A tryptophan on one of the target's helices offers a binder both a broad aromatic face and a ring NH for hydrogen bonding. The target is a bacterial quercetin 2,3-dioxygenase, or possibly one domain of it, and the binder is a 79-residue minibinder with two helices. Every structure and binding outcome here is computed, and none has been measured.

Target sequence: MKKKENDIRPIILEAGEGRTYRCGNMTAIFKADEQETDEKYSVSEWWLEPNSMGPGAHQHQDNDEVFYVLEGCCSFLIGDQWTEADKGTFLRIPAKTMHDFANRTDQKTGILNFYIPGGFERNMPAIVKWFKDNPNS

Starting binder: SERKEELEKIMERLEELYDEAVIFYMSIIYGIKRILEENPNLSEEIRKRLFKILARTSEMYDAIEKAFLEAFEIIEEEM

The predicted pose of the binder on its target:
């Protein structure tokens, strides 16, 4: 992954705009990559089809994640407990905290994510390839 | 330059290896997720062991990621 020159200009995107990655029943739309925020954070939306699973339980050693529910009701795993988060719910998940999310409803769910510090987008090409190679996951 | 072209080729090779690490990590995450989905009545002890695998795998992946990012940074400085 080639380091890009920092781009500190303002970012204005219309609804649905951004770098789109299709990951099975999830669609990620990146609104800001780390090179656009002086390496401080990355911003993405994650849209889950009805009754679909998220990325799977995982944790990050050095990154906090902030979530805000944009649409629907999203299920979040935090540590060892699942909780339901309605539209407008704010969540902050510290580094080293196991987490996951899922859409356990009959409606599409959308969440906004800040990854702090940035750089999650580095993984997106490989993640897309994984889902392409594993279509029944 | 010829030097820059050599470093770019090295960078491409490292990026391929990095992607392989991400793919391996995804396979573990989704493999365990599938086990949990297919076995909703697992004992609490077994579930804790599965989550421990995920936590250990996350720790290992973060260490690998850091090593690659440090290498990328140094190579970019020389280009």
């Amino acid at each position: 992954m080639k380091k890009k020159e920092n781009d500190i200009r303002p970012i204005i995107l219309e609804a649905g705009e951004g770098r789109t990655y299709r990951c099975g029943n999830m669609t990620a739309i990146f609104k800001a990559d780390e090179q656009e925020t002086d390496e401080k954070y990355s911003v993405s939306e994650w849209w889950l089809e009805p009754n679909s699973m998220g990325p799977g339980a995982h944790q990050h050693q050095d990154n906090d994640e902030v979530f805000y529910v944009l649409e629907g009701c999203c299920s979040f795993l935090i540590g060892d407990q699942w909780t339901e988060a309605d539209k407008g719910t704010f969540l902050r998940i510290p580094a080293k905290t196991m987490h996951d999310f899922a859409n356990r409803t009959d409606q599409k769910t959308g969440i906004l994510n800040f990854y702090i510090p940035g750089g999650f987008e580095r993984n997106m090409p490989a993640i897309v390839k994984w889902f392409k190679d594993n279509p029944n996951s | 330059s010829e030097r820059k072209e050599e470093l770019e080729k090295i960078m491409e090779r490292l990026e391929e290896l990095y992607d392989e690490a991400v793919i391996f990590y995804m396979s573990i995450i989704y493999g365990i997720k599938r086990i949990l989905e297919e076995n909703p009545n697992l004992s609490e002890e077994i579930r804790k062991r599965l989550f421990k695998i995920l936590a250990r795998t996350s720790e290992m992946y973060d260490a690998i990621e850091k090593a690659f990012l440090e290498a990328f940074e140094i190579i970019e400085e020389e280009m």

At the start, the binder's first helix lies against that tryptophan, Trp130, its helical neighbors Asn123, Ala126, Ile127 and Phe131, and a target loop running from Met53 to Gly56. The second helix follows the target from Ala57 to Asp62 and also reaches its Leu77, Met98 and Arg122. All mutations are in the binder.

## Design 1: Ile23Met/Glu59Lys

Binder Ile23 rests on the target's Ala126 and Lys129, and binder Glu59 on the target's Gln61. The double mutant outperforms the start in silico and becomes the working design.

Met23 keeps both partners and reaches Trp130, while Lys59 stays against Gln61. Elsewhere, binder Arg34 gains a hydrogen bond to the target's Asn136 backbone, and binder Leu54 slips off the target's Met98. A longer, flexible methionine may fit the indole better, and lysine may suit a loop carrying the target's Asp62, but neither mutation is tested alone.

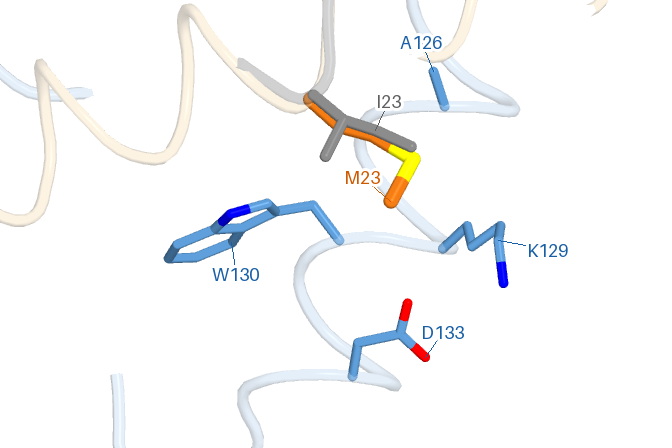
Ile23Met beside target Ala126, Lys129, Trp130 and Asp133, with the old side chain gray, the new one orange and target residues blue. Here and below, any dashes link polar atoms that lie close in one sampled model; the text follows the consensus of the predictions, so the two can differ.

## Design 2: Phe24Leu

Binder Phe24 has no lasting contact with the target. Replacing it leaves the score essentially level, and the working design stays.

Leu24 is equally uninvolved, which probably explains the tolerance. Binder Glu15, Tyr18 and Phe72 pick up contacts with the target's Met1, to no evident benefit.

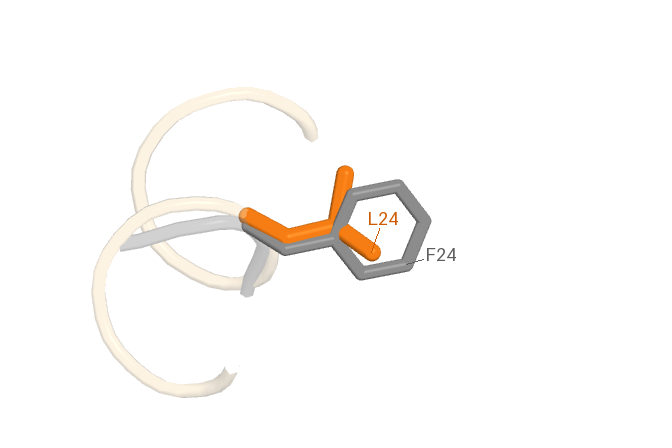
Phe24Leu, with no target residue near enough to draw.

## Design 3: Met11Tyr

Met11, early in the binder's first helix, does not consistently touch the target. The mutant is neither a better nor a poorer predicted binder and is set aside.

Tyr11 lies against the target's Met1 and Lys2 and hydrogen bonds to the Met1 backbone. Chain ends are often mobile, so holding this one may be worth little.

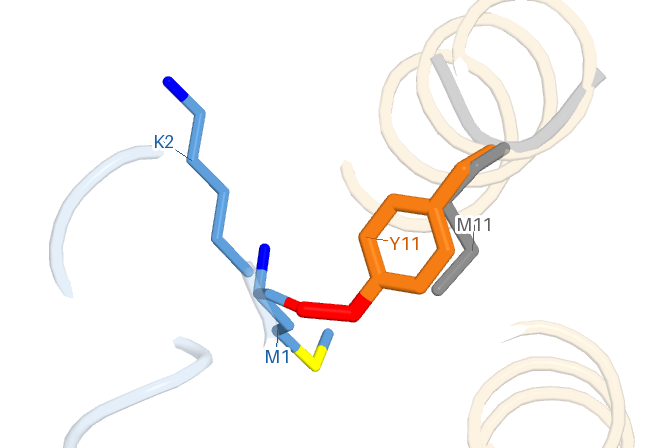
Met11Tyr with target Met1 and Lys2.

## Design 4: Tyr61Phe

Binder Tyr61, on the second helix, hydrogen bonds to the target's Asn123. Removing its hydroxyl is predicted to strengthen binding, and Phe61 joins Met23 and Lys59 in the working design.

Phe61 only grazes Asn123, while binder Phe51 gains contact with the target's Met98. The hydroxyl may have cost more to strip of water than its bond repaid, or its removal may let the helix settle differently. The contacts do not decide between these.

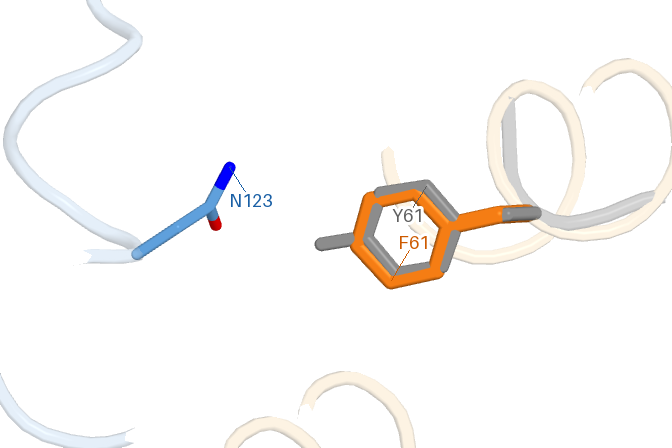
Tyr61Phe next to target Asn123.

## Design 5: Glu73Arg

Binder Glu73 just brushes the target's Met1. Reversing the charge makes no appreciable difference in silico, so glutamate stays.

Arg73 finds no stable partner, suggesting that this position is too peripheral for its charge to matter.

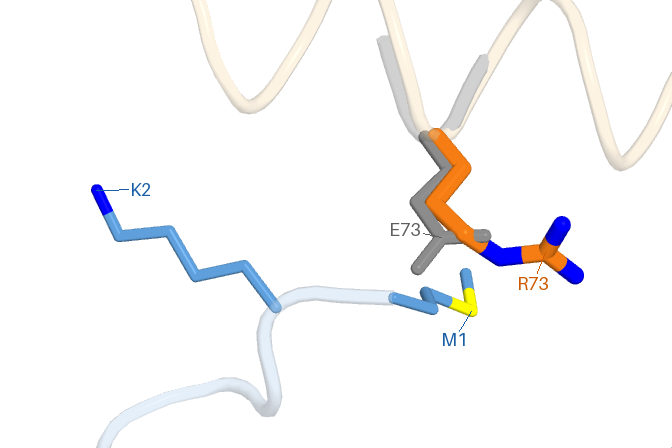
Glu73Arg near target Met1 and Lys2.

## Design 6: Tyr30Asn

Binder Tyr30 hydrogen bonds to the target's Gly54 backbone and lies against its Pro55, Trp130, Phe131 and Ser137. By the score, the mutant is on a par with the working design, which keeps tyrosine.

Asn30 retains only Trp130. Binder Asp62 gains a hydrogen bond to the target's Gln61 backbone, and binder Phe51 loses the target's Met98. The new bond might compensate in part, or the tyrosine may contribute less than its reach suggests.

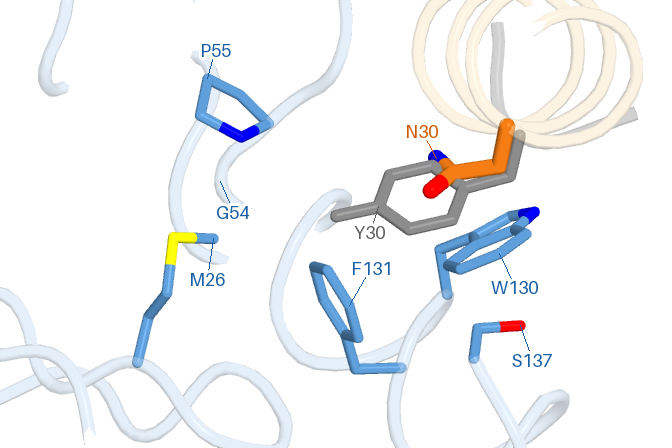
Tyr30Asn among target Gly54, Pro55, Trp130, Phe131 and Ser137.

## Design 7: Ser27Tyr/Leu54Tyr

Binder Ser27 hydrogen bonds to the target's Trp130, and binder Leu54 lightly touches the target's Ala57 and Met98. With tyrosine at both, the design underperforms in silico and is dropped.

Tyr27 loses the bond and hardly meets Trp130, while Tyr54 rests on Ala57. Binder Tyr30 also leaves the target's Pro55, and binder Lys59 leaves its Gln61. The added bulk may push the helices out of position, though either mutation could be responsible.

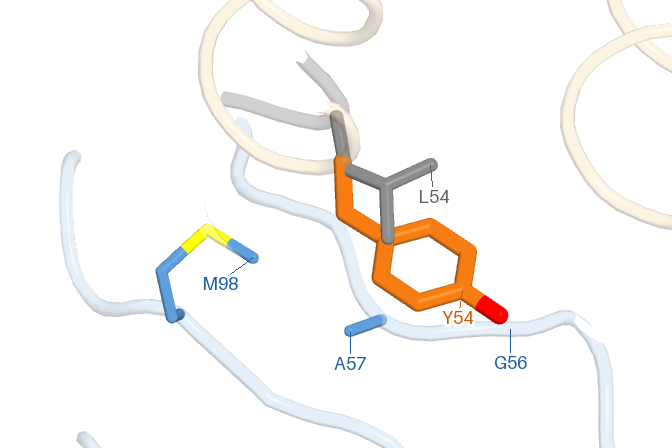
Leu54Tyr beside target Gly56, Ala57 and Met98.

## Design 8: Arg34Gln/Glu76Gly

Binder Arg34 hydrogen bonds to the target's Asn136 backbone, and binder Glu76 skims the target's Met1. Predicted binding holds steady, and neither mutation is kept.

Gln34 and Gly76 both lack persistent target contacts. The lost interactions involve the target's two chain ends, where exposure to water and flexibility probably limit their value.

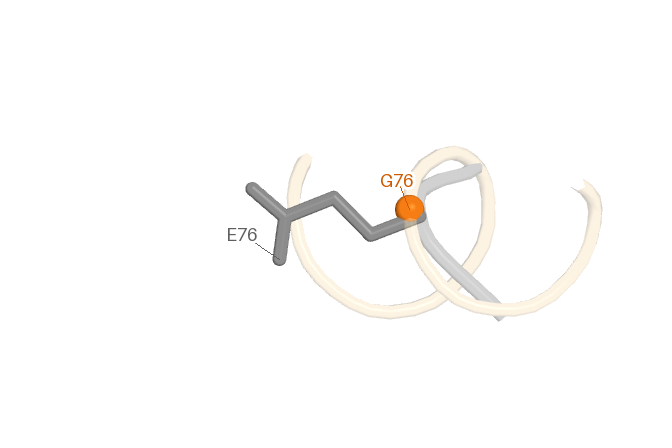
Glu76Gly, with no target residue within drawing distance.

## Design 9: Tyr30Asn/Lys33Arg

Binder Tyr30 spans the target's Pro55 and Trp130, and binder Lys33 lies on the target's Met53. Both hydrogen bond to its Gly54 backbone. The pair of mutations ties with the working design in silico and is not adopted.

Asn30 again touches only Trp130. Arg33 preserves the lysine's contacts and adds the target's Gly56, while binder Leu54 regains the target's Met98. Since Tyr30Asn alone is also neutral, arginine appears interchangeable with lysine here, both being long donors able to reach a backbone carbonyl.

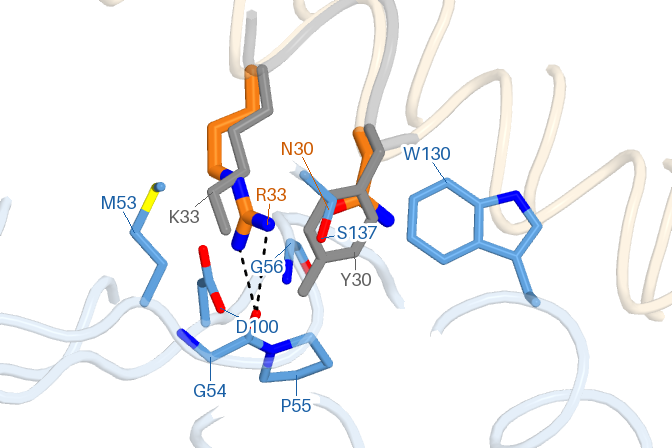
Tyr30Asn/Lys33Arg with target Met53, Gly54, Pro55, Gly56 and Trp130.

## Design 10: Asp19Tyr/Phe51Leu

Binder Asp19 sits on the target's Ala126, and binder Phe51 covers the target's Ala57, Leu77 and Met98. This combination is a poorer predicted binder, so the working design stands.

Tyr19 spreads over the target's Pro125, Ala126 and Lys129. Leu51 loses Leu77 and barely reaches its other partners, although binder Leu54 moves onto Ala57. Uncovering this hydrophobic patch is a plausible cause, but a penalty from Tyr19 cannot be excluded.

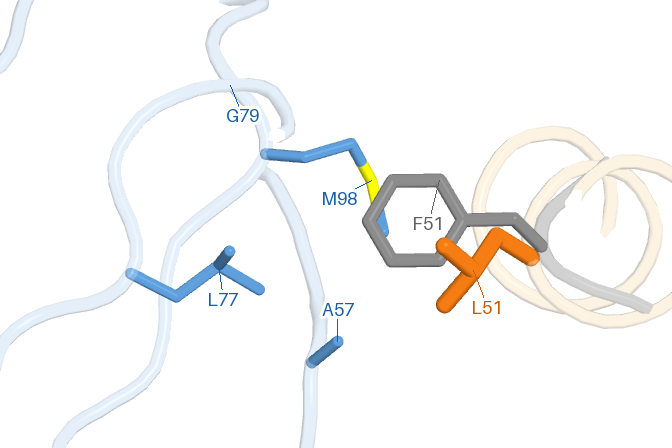
Phe51Leu facing target Ala57, Leu77, Gly79 and Met98.

## Design 11: Met23Tyr/Tyr30Ile

Binder Met23 contacts the target's Ala126, Lys129 and Trp130, while binder Tyr30 bridges the target's Gly54 loop and its Trp130 and Phe131. The result is neither superior nor inferior by the score, and both mutations are left behind.

Tyr23 trades Ala126 for packing and a hydrogen bond with the target's Asp133. Ile30 keeps Trp130 and Phe131 but releases the loop, and binder Arg34 engages the target's Ser137. Gains and losses may cancel, or continued contact with Trp130 may be enough at both positions.

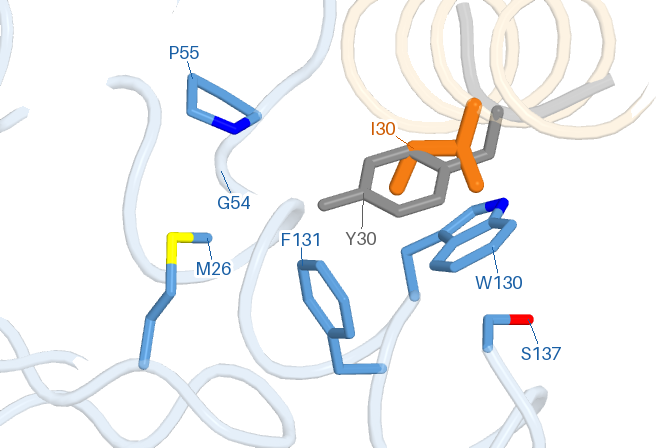
Tyr30Ile among target Gly54, Pro55, Trp130 and Phe131.

## Design 12: Ile29Thr

Binder Ile29 lies over the target's Gly56. Threonine has no notable effect on predicted binding and is not carried forward.

Thr29 holds the same contact, although binder Lys59 loses the target's Gln61. Glycine exposes a flat stretch of backbone that either beta-branched side chain can apparently cover.

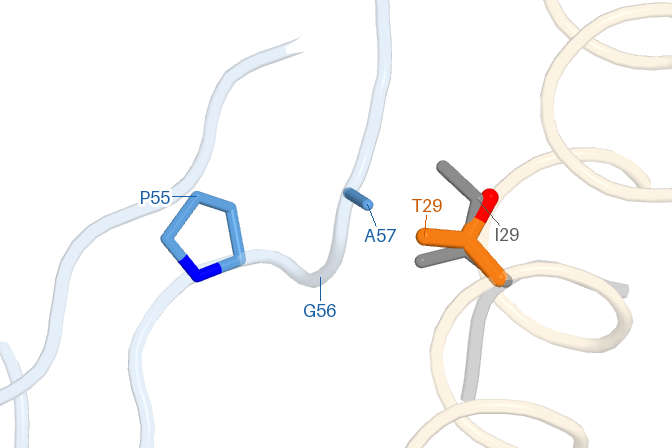
Ile29Thr against target Pro55, Gly56 and Ala57.

## Design 13: Tyr25Phe/Leu69Phe

Binder Tyr25 grazes the target's His58 and Gln59, and binder Leu69 leans on the target's Arg122. Together the mutations are predicted to weaken binding, and they are discarded.

Phe25 keeps only a faint touch on His58, and Phe69 still meets Arg122. Binder Lys33 even gains a salt bridge to the target's Asp100, and binder Arg34 a hydrogen bond to its Ser137 backbone. These contacts do not explain the decline, which could come from either mutation.

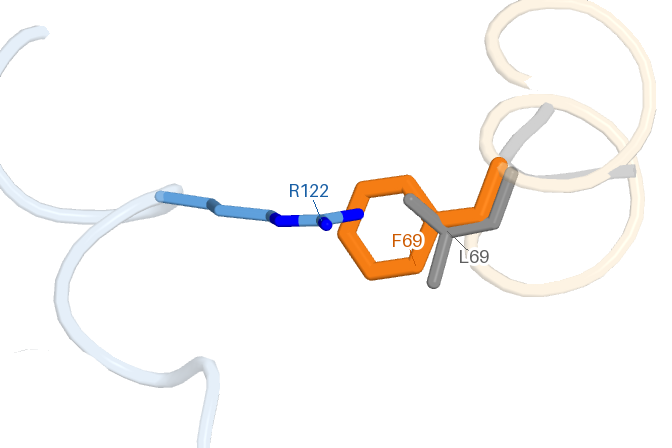
Leu69Phe beside target Arg122.

## Design 14: Asp19Asn

Binder Asp19 touches the target's Ala126. Its neutral counterpart performs much the same in silico, leaving the working design unchanged.

Asn19 sits on Ala126 too. A methyl group has no use for a charge, so the similar shape is probably sufficient.

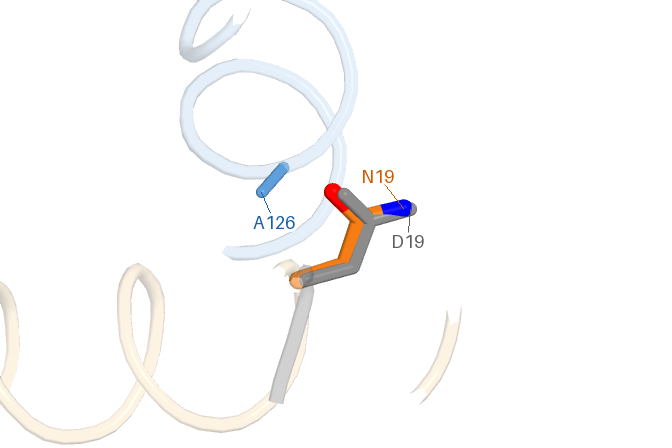
Asp19Asn with target Ala126.

## Design 15: Glu37Gln/Phe51Trp

Binder Glu37 is in marginal contact with the target's Met53, and binder Phe51 fills the patch formed by the target's Ala57, Leu77 and Met98. The score hardly moves, so the existing residues remain.

Gln37 is just as marginal, and Trp51 covers the same patch. Binder Asp62 gains the target's His60 and Gln61 backbone, while binder Lys59 loses Gln61. The patch seems to accept a larger ring without rewarding it.

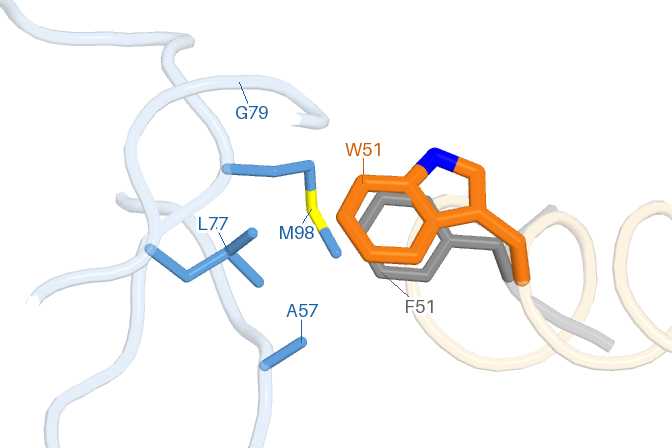
Phe51Trp facing target Ala57, Leu77, Gly79 and Met98.

## Design 16: Val22Trp/Met26Phe

Binder Val22 nestles against the target's Asn123 and Ala126, and binder Met26 against its Ile127, Trp130 and Phe131. The double mutant is inferior by the score and is not retained.

Trp22 hydrogen bonds to Asn123 and exchanges Ala126 for Ile127, while Phe26 exchanges Ile127 for Pro55. Binder Tyr30 and Lys33 both lose their bonds to the target's Gly54, and binder Lys59 leaves its Gln61, despite new contacts near the target's N-terminus. One or both rings probably crowd the center of the interface and displace the helix.

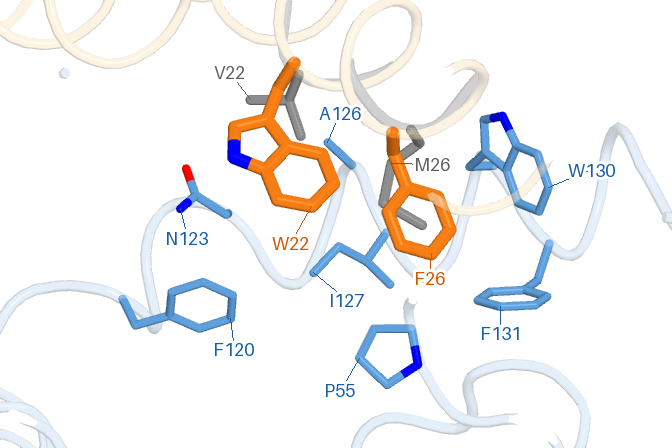
Val22Trp/Met26Phe among target Pro55, Asn123, Ala126, Ile127, Trp130 and Phe131.

## The resulting binder

The best overall is design 4, carrying Ile23Met/Glu59Lys/Tyr61Phe. It is a far better predicted binder than the start, and its interface is modelled with confidence.

Final sequence: SERKEELEKIMERLEELYDEAVMFYMSIIYGIKRILEENPNLSEEIRKRLFKILARTSKMFDAIEKAFLEAFEIIEEEM

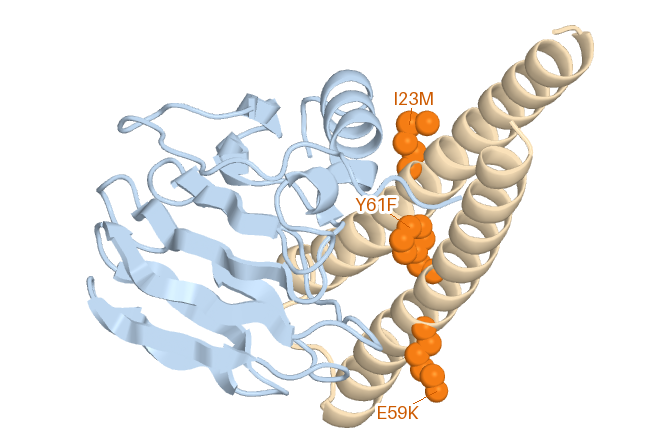
The final complex, with the target pale blue, the binder pale orange and side chains that differ from the start as orange spheres.

## What this target wants

The predictions favor a close fit along the target helix from Asn123 to Phe131, centered on Trp130. On the binder's first helix, that means compact Val22, flexible hydrophobic Met23 and Met26, and small, hydrogen-bonding Ser27. Tyr18 bonds to the target's Asn123, and a long donor at binder position 33 reaches its Gly54 backbone. Binder position 30 is permissive, with every residue tried still touching Trp130.

On the second helix, the models favor an aromatic at position 51 over the target's Ala57, Leu77 and Met98, and phenylalanine rather than tyrosine at 61. Binder Ser58 bonds to the target's Gln59 backbone and Lys59 lies on its Gln61. Binder Glu65 and Lys66 form salt bridges with the target's Arg122 and Asp62, respectively, although these bridges and the Ser58 and Tyr18 bonds are never tested by mutation.

The changes to avoid, all seen only in pairs, are large rings at binder positions 22 and 26, tyrosines at 27 and 54, leucine at 51 with tyrosine at 19, and phenylalanines at 25 and 69. Extra contacts with the target's chain ends bring no predicted gain on their own, so the models favor preserving the central fit over extending the edges.